The target is a conjugal transfer protein from Lactobacillales.

Target sequence: MFKVKVIDLPVFHNGKRYLKDDTLEIDKGHENPSIFEVLEEIEDNPFKGVKEITLRKALEDAEIDIPDGASRDSLIQLLIDNNLPI

Starting antibody Fv, with each chain numbered sequentially: VH: QVQLQQSGPRLVRPSQTLSLTCAISGDSVSSGKVFWSWIRQSPSRGLEWLGRTYFNILWRNDYAVSVKSRITVNPDTSRNQFTLQLNSVTPEDTALYYCARYDRRSDGDKPRGFYWGQGTLVTVSS VL: QSALTQPASVSGSPGQSITISCTGTSSNVGYSKYVSWYQQHPDKAPKVLLYEVSKRPSGVSSRFSGSKSGNTASLTISGLQAEDQADYHCSSRTNKREYVFGGGTKLTVL

Modelled complex:
Amino acid sequence: MFKVKVIDLPVFHNGKRYLKDDTLEIDKGHENPSIFEVLEEIEDNPFKGVKEITLRKALEDAEIDIPDGASRDSLIQLLIDNNLPI
Amino acid sequence: QVQLQQSGPRLVRPSQTLSLTCAISGDSVSSGKVFWSWIRQSPSRGLEWLGRTYFNILWRNDYAVSVKSRITVNPDTSRNQFTLQLNSVTPEDTALYYCARYDRRSDGDKPRGFYWGQGTLVTVSS
Amino acid sequence: QSALTQPASVSGSPGQSITISCTGTSSNVGYSKYVSWYQQHPDKAPKVLLYEVSKRPSGVSSRFSGSKSGNTASLTISGLQAEDQADYHCSSRTNKREYVFGGGTKLTVL
């Protein structure tokens, strides 16, 4: 997906109206440089919406030590660094 | 009752590959809740953990740093067993080799179970 | 040289308590909760006595207890019995996804 900004005229996307300088996410192949400025490419995140308890269980099931006070982002990074699935 | 039966050659020549088999009864090698492990013991080096395989979406391996370049641990689902291959052996690889089944802690409050084979003494000598 | 340091031998009398130490580093015992203890009788495979510092598998007597402080783990055996005469090993996970072992301790029950 791409994160884009509306350049000038209002745009409707998925039933919502976006005005100049608003940002939205669009599928690849829908970027139109007359309408949108592409800000970044958004990659799929397999950890999106995964509860913290599930992240912790996945680490413990591989005997990966979890530092005290680890944030959700730190748990995700531990899974990535150790090539562990969710 | 889970049991582990080891088999394999007891004499291996230097530079060859050591291959050992651990047959499983009372459980499936495809169990997603256990580690299938190899440990060895020698008078000079004591106990050494070599590595493990386990199933979590796909087969995964963890290997000791000291043997990582030479070791492979594989499941064999058709024969319900798992194997050790250690390439390019030297006399330093002479040891008593154990296979083991270690429970993974996946669901919480039961004690982990641990099962060991009786060991296979492997001599690496000309 | 073993990665974890244990005393070579300890002794005690029946009914006494003894403690065996296992000292590592901040990369193993000081790093990980995955510290285990093993009992090994002559010509037998090791048996897990404790895992995760202090947890007992089913069938292991409550006479065996464990603790950890800093880089040192301890196994305590209370009410010593003749059958406790064996070798005792410790292990720890490391920050490199491996286990390391101590050199072992021979317990003599006099």

All structures and binding outcomes here are computed, not measured.

Trial 1 makes heavy-chain Phe35Arg/Arg105Tyr in the starting design, the first parent. Phe35 rests against target Ala62 and Glu63, while Arg105 only grazes target Glu60 and Asp61. The pair is predicted to diminish binding greatly. No reliable bound structure emerges, so there are no new contacts to inspect. A flexible, charged arginine may be a poor substitute for the aromatic ring, but either mutation could be responsible.

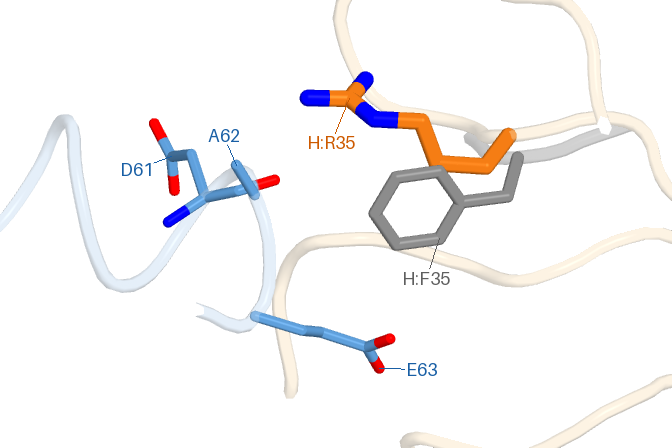
Heavy-chain Phe35Arg is overlaid on the parent's pose, with the old side chain gray, the new one orange, and target Asp61, Ala62 and Glu63 blue. Dashes in these pictures mark polar contacts in a single prediction; the description keeps to bonds found in a majority of the models.

Trial 2 combines heavy-chain Ser106His with light-chain Ser32His. Ser106 lightly brushes target Asp61, and Ser32 hydrogen-bonds to target Asp65. The variant comes out far behind in the prediction and cannot be placed with confidence. Both mutations put a ring where a small hydroxyl was, so crowding is one plausible cause.

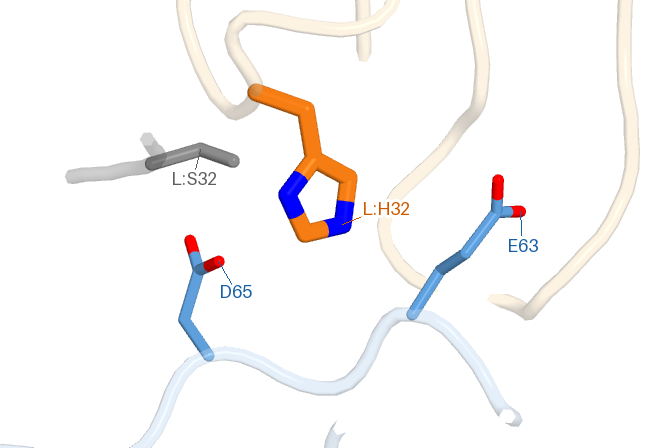
Light-chain Ser32His is shown with target Glu63 and Asp65.

Trial 3 tests light-chain Ser32Lys/Tyr99Phe. Ser32 forms a hydrogen bond with target Asp65, and Tyr99 with target Glu63. The predicted effect is strongly negative, and the binding mode is uncertain. Lysine might seem a natural partner for aspartate, but it is much longer than serine, and phenylalanine lacks tyrosine's hydroxyl. Either hydrogen bond may be missed.

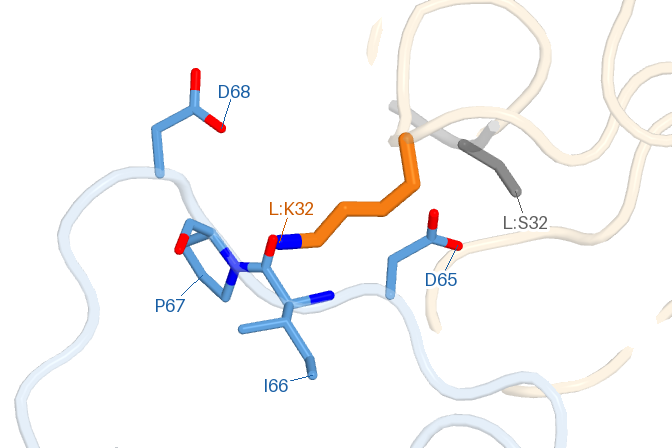
Light-chain Ser32Lys is overlaid on the parent's pose near target Asp65, Ile66, Pro67 and Asp68.

Trial 4 pairs heavy-chain Ser106Gly with light-chain Tyr34Phe. Ser106 has marginal contact with target Asp61, while Tyr34 lies against target Glu63 and Asp65. This is computed to be highly unfavorable, with no dependable model of the complex. Glycine could loosen the heavy-chain CDR3 loop, or the tyrosine hydroxyl could matter beside these acidic residues.

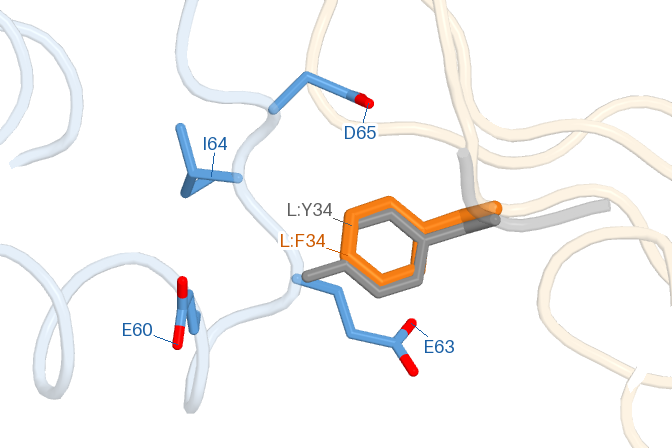
Light-chain Tyr34Phe is shown with target Glu60, Glu63, Ile64 and Asp65.

Trial 5 introduces heavy-chain Phe35Tyr and light-chain Tyr31Asn. Phe35 contacts target Ala62 and Glu63, and Tyr31 leans on target Asp65. The pair is predicted to boost binding, and this variant becomes the parent.

Heavy-chain Tyr35 packs against target Asp61 and Glu63 and hydrogen-bonds to the Asp61 backbone, while light-chain Asn31 hardly reaches target Asp65. Other heavy-chain contacts shift too. Tyr54 now meets target Asp61, and Asn56 touches target Ala58 and hydrogen-bonds to Asp61. Heavy-chain Ile57 and Arg60 lose their packing against target Pro85, and Arg60 also loses its bond to the backbone of target Asn83. Keeping the ring at heavy-chain 35 while adding a hydroxyl may settle the antibody around target Asp61, although neither mutation is tested alone.

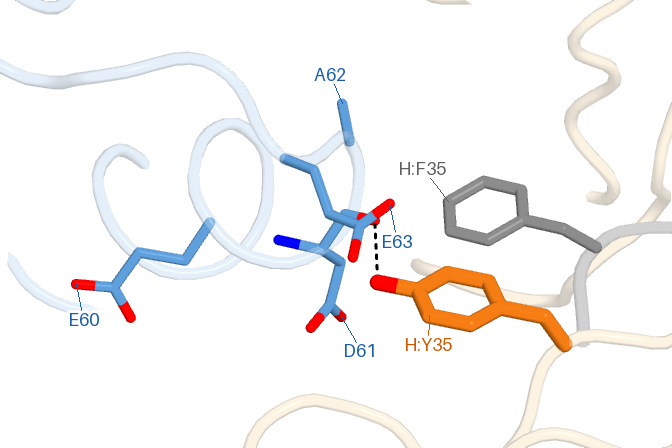
Heavy-chain Phe35Tyr is shown with target Glu60, Asp61, Ala62 and Glu63.

Trial 6 makes heavy-chain Arg52His and light-chain Arg97Met. In the new parent, Arg52 forms a salt bridge with target Glu63, and Arg97 hydrogen-bonds to the backbone of target Asn82. The mutations are predicted to destabilize the complex severely, leaving its geometry unresolved. Histidine is shorter than arginine and mostly neutral, and methionine's side chain cannot donate a hydrogen bond, so both interactions are probably at risk.

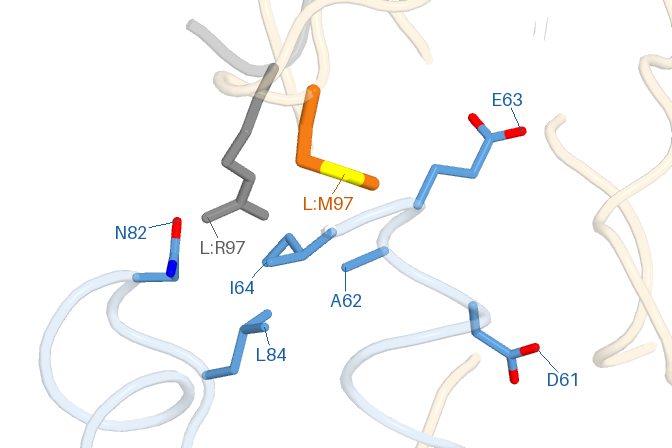
Light-chain Arg97Met is overlaid on the parent's pose near target Ile64, Asn82 and Leu84.

Trial 7 tests heavy-chain Arg104Lys/Arg112Lys. Arg104 lies against target Asp61 and forms a salt bridge with it, whereas Arg112 now only skims target Glu63. The variant comes out ahead in the prediction, and both lysines are carried forward into the parent.

Lys104 keeps the packing and the salt bridge, though it sits near the like charge of target Lys57. Lys112 has no persistent contact with the target. These contacts do not explain the gain, and it cannot be assigned to either mutation.

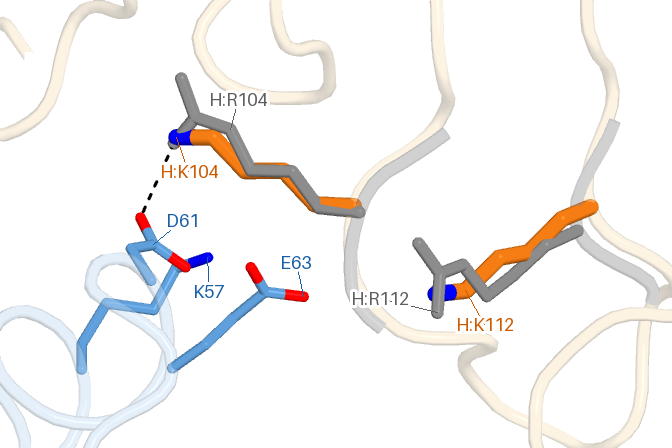
Heavy-chain Arg104Lys/Arg112Lys is shown with target Lys57, Asp61 and Glu63.

Trial 8 introduces heavy-chain Tyr54Ser/Asn56Gly. Both original residues pack against target Asp61, and Asn56 also hydrogen-bonds to it and touches target Ala58. The change is computed to be very unfavorable, and no trustworthy placement is found. Shrinking both side chains probably removes much of the surface that cradles this part of the target helix.

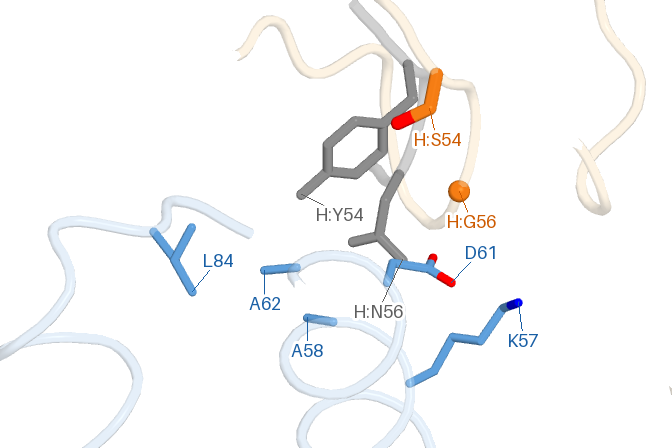
Heavy-chain Tyr54Ser/Asn56Gly is shown with target Lys57, Ala58, Asp61, Ala62 and Leu84.

Trial 9 combines heavy-chain Arg105His with light-chain Arg97Thr. In this parent, Arg105 rests on target Glu60 and forms a salt bridge with it, while Arg97 bonds to the backbone of target Asn82. The predicted effect is negative, so the parent stays.

His105 packs against target Glu60 and Glu63 and hydrogen-bonds to the Glu60 backbone, and Thr97 just brushes target Ile64. Heavy-chain Ser106 gains a hydrogen bond to target Lys57, and light-chain Tyr99 gains packing against target Glu63. These additions apparently fail to repay the lost salt bridge and Asn82 bond: new contacts must be weighed against those they replace.

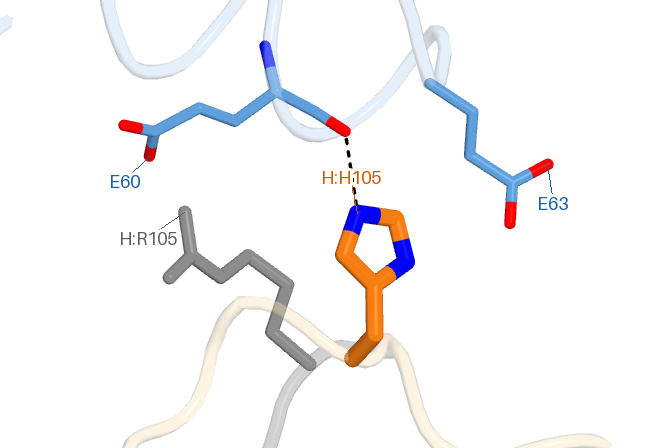
Heavy-chain Arg105His is shown with target Glu60 and Glu63.

Trial 10 makes heavy-chain Leu58Arg/Phe114Tyr. Leu58 grazes target Pro85, and Phe114 has no lasting target contact. Predicted binding is essentially unchanged, and neither mutation is kept. Arg58 packs against target Pro85 and hydrogen-bonds to the backbone of target Ile86, while Tyr114 remains unengaged. A bond at the target's chain end may earn only enough to cover the cost of ordering and desolvating the arginine.

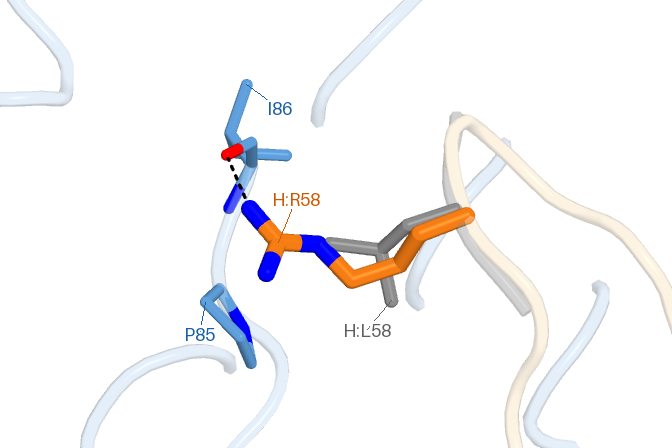
Heavy-chain Leu58Arg is shown with target Pro85 and Ile86.

Trial 11 pairs heavy-chain Asn56Phe with light-chain Tyr99Leu. Asn56 sits against target Ala58 and Asp61, hydrogen-bonding to the latter, and Tyr99 hydrogen-bonds to target Glu63. The pair is predicted to diminish binding sharply and yields no credible bound structure. Neither new side chain can hydrogen-bond, which may leave the target's carboxylates facing hydrocarbon.

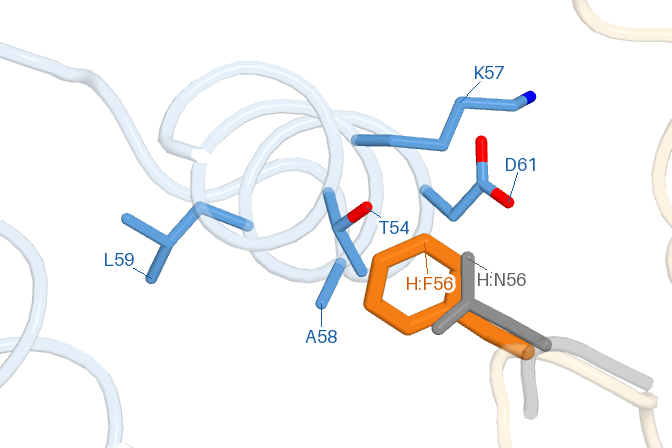
Heavy-chain Asn56Phe is overlaid on the parent's pose near target Lys57, Ala58 and Asp61.

Trial 12 tests light-chain Arg93Tyr/Arg97Val. Arg93 packs against target Glu63, forms a salt bridge with it and hydrogen-bonds to the backbone of target Ala62. Arg97 bonds to the backbone of target Asn82. In the prediction, this variant comes out far behind, with no settled orientation. Removing positive charge opposite an acidic surface is a likely cause, as is losing arginine's reach to the backbone.

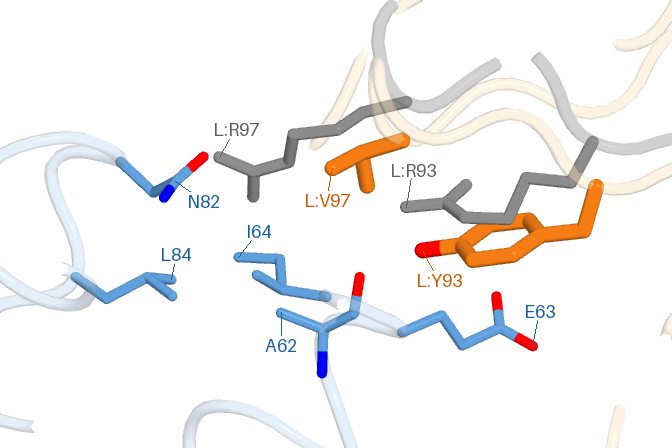
Light-chain Arg93Tyr/Arg97Val is overlaid on the parent's pose near target Ala62, Glu63 and Asn82.

Trial 13 introduces heavy-chain Arg60Gly and light-chain Tyr34Phe. Arg60 now lies along target Leu84 and hydrogen-bonds to the backbone of target Pro85, while Tyr34 contacts target Glu63. Together they are predicted to destabilize the complex greatly, and the new contacts cannot be determined. Glycine gives up the reach to the target's tail, but Tyr34Phe also appears in trial 4 and could contribute to both losses.

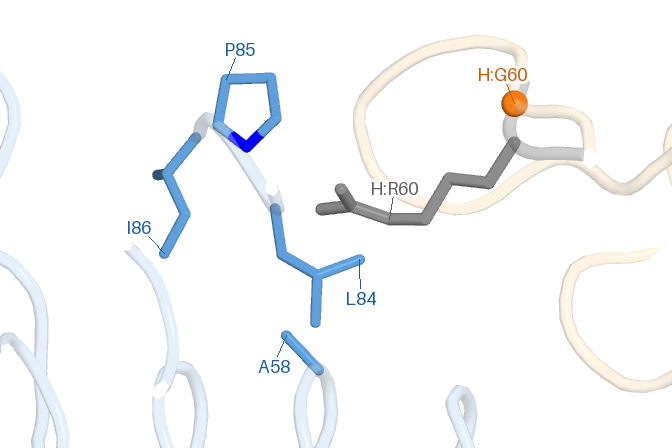
Heavy-chain Arg60Gly is overlaid on the parent's pose near target Leu84, Pro85 and Ile86.

Trial 14 makes heavy-chain Arg52Lys/Asn56Tyr. Arg52 pairs with the charge of target Glu63, and Asn56 fits against target Ala58 and Asp61, with a hydrogen bond to the aspartate. The predicted effect is large and negative, with no reliable structure. Lysine preserves the charge but not arginine's forked hydrogen-bonding group, and tyrosine may be too bulky beside the target helix.

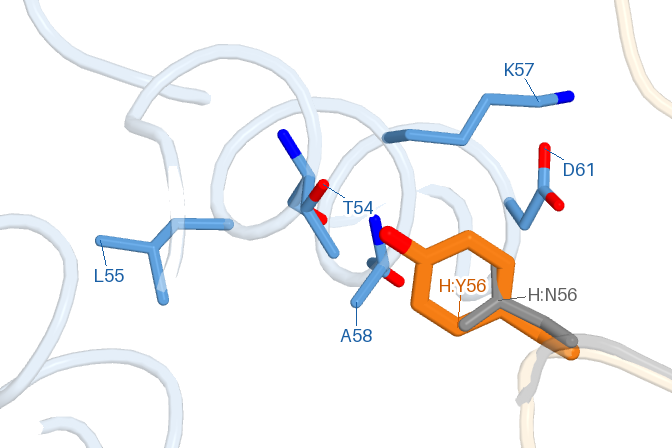
Heavy-chain Asn56Tyr is overlaid on the parent's pose near target Thr54, Lys57, Ala58 and Asp61.

Trial 15 combines heavy-chain Asn56Leu with light-chain Arg97Tyr. Asn56 touches target Ala58 and hydrogen-bonds to target Asp61, while Arg97 engages the backbone of target Asn82. The combination is computed to be strongly unfavorable, and its docking is uncertain. Leucine is close to asparagine in size, which hints that polarity matters at this position, although the light-chain mutation could equally account for the loss.

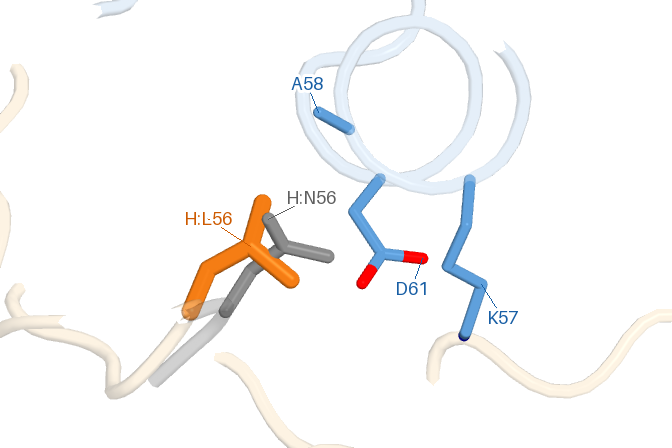
Heavy-chain Asn56Leu is overlaid on the parent's pose near target Lys57, Ala58 and Asp61.

Trial 16 pairs heavy-chain Arg60Gly with light-chain Tyr99His. Arg60 contacts target Leu84 and the Pro85 backbone, and Tyr99 hydrogen-bonds to target Glu63. These mutations are predicted to diminish binding steeply, leaving no clear arrangement of the partners. Histidine can donate a hydrogen bond but may fall short of the glutamate. Arg60Gly, shared with trial 13, is also a suspect.

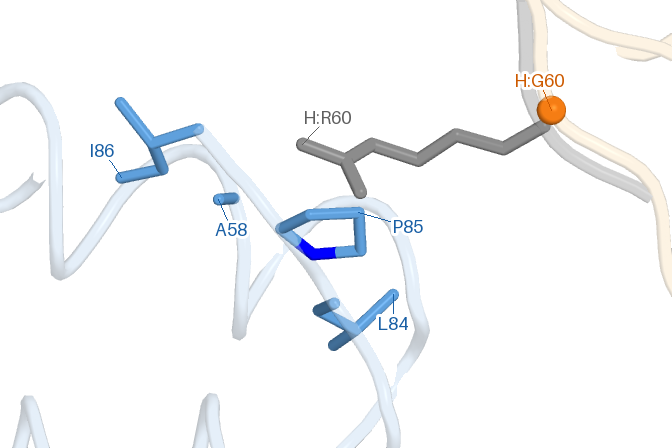
Heavy-chain Arg60Gly is overlaid on the parent's pose beside target Ala58, Leu84, Pro85 and Ile86.

Trial 17 tests light-chain Tyr34Phe/Arg93Ser. Both original residues press against target Glu63, and Arg93 adds a salt bridge to it and a bond to the backbone of target Ala62. The variant comes out far behind in the prediction, without a convincing bound model. Serine has neither arginine's charge nor its length, and phenylalanine removes a nearby polar group, so Glu63 is probably less well accommodated.

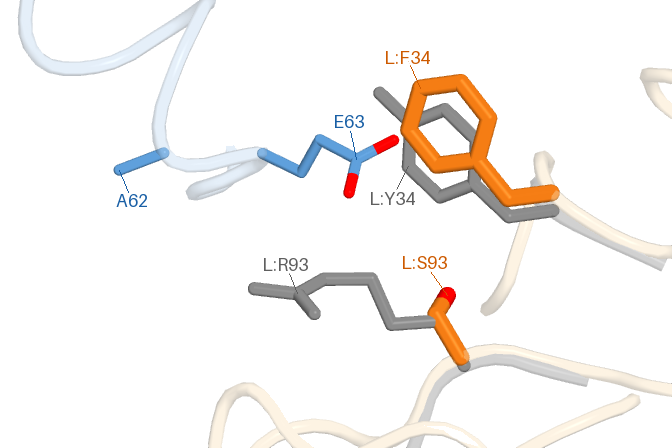
Light-chain Tyr34Phe/Arg93Ser is overlaid on the parent's pose near target Ala62 and Glu63.

The best design is the parent established in trial 7, carrying heavy-chain Phe35Tyr/Arg104Lys/Arg112Lys and light-chain Tyr31Asn. It comes out far ahead of the starting design in the prediction, and its interface is modelled with confidence.

Final sequence: VH: QVQLQQSGPRLVRPSQTLSLTCAISGDSVSSGKVYWSWIRQSPSRGLEWLGRTYFNILWRNDYAVSVKSRITVNPDTSRNQFTLQLNSVTPEDTALYYCARYDKRSDGDKPKGFYWGQGTLVTVSS VL: QSALTQPASVSGSPGQSITISCTGTSSNVGNSKYVSWYQQHPDKAPKVLLYEVSKRPSGVSSRFSGSKSGNTASLTISGLQAEDQADYHCSSRTNKREYVFGGGTKLTVL

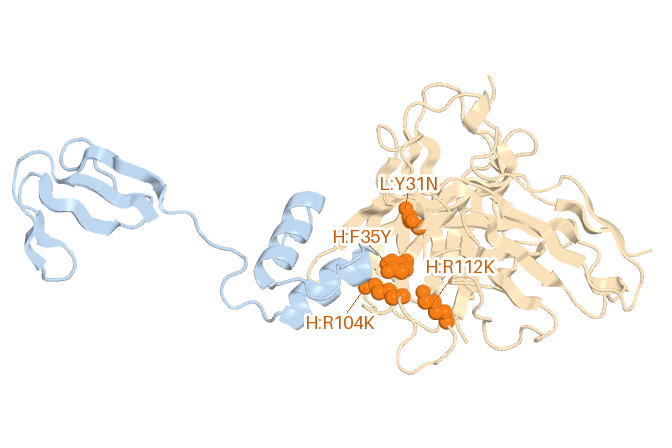
The whole final complex shows the target in pale blue, the antibody in pale orange, and side chains that differ from the start as orange spheres.

The predictions favor a binder that meets the target's acidic stretch from Glu60 to Asp65 with positive charges and hydrogen-bond donors. Target Glu63 is held by salt bridges from heavy-chain Arg52 and light-chain Arg93, a hydrogen bond from light-chain Tyr99 and packing from light-chain Tyr34. Around target Asp61, the favored heavy-chain arrangement is tyrosine at 35 and 54, a compact polar asparagine at 56 and lysine at 104. On the flanks, heavy-chain Arg105 pairs with target Glu60, and light-chain Lys33 with target Asp65. Near the target's C-terminus, long arginines at light-chain 97 and heavy-chain 60 reach the backbone of target Asn82 and Pro85, respectively.

The predictions disfavor variants that replace the arginines facing target Glu63 or the C-terminal backbone, remove the tyrosine hydroxyls at light-chain 34 and 99, put histidine or lysine at light-chain 32, or put glycine, leucine or an aromatic residue at heavy-chain 56. The variant with extra contact to target Ile86 brings no predicted benefit. Because every trial changes a pair of residues, these single-position preferences are inferences. Overall, the predictions favor conservative mutations that preserve the polar network around target Asp61 and Glu63.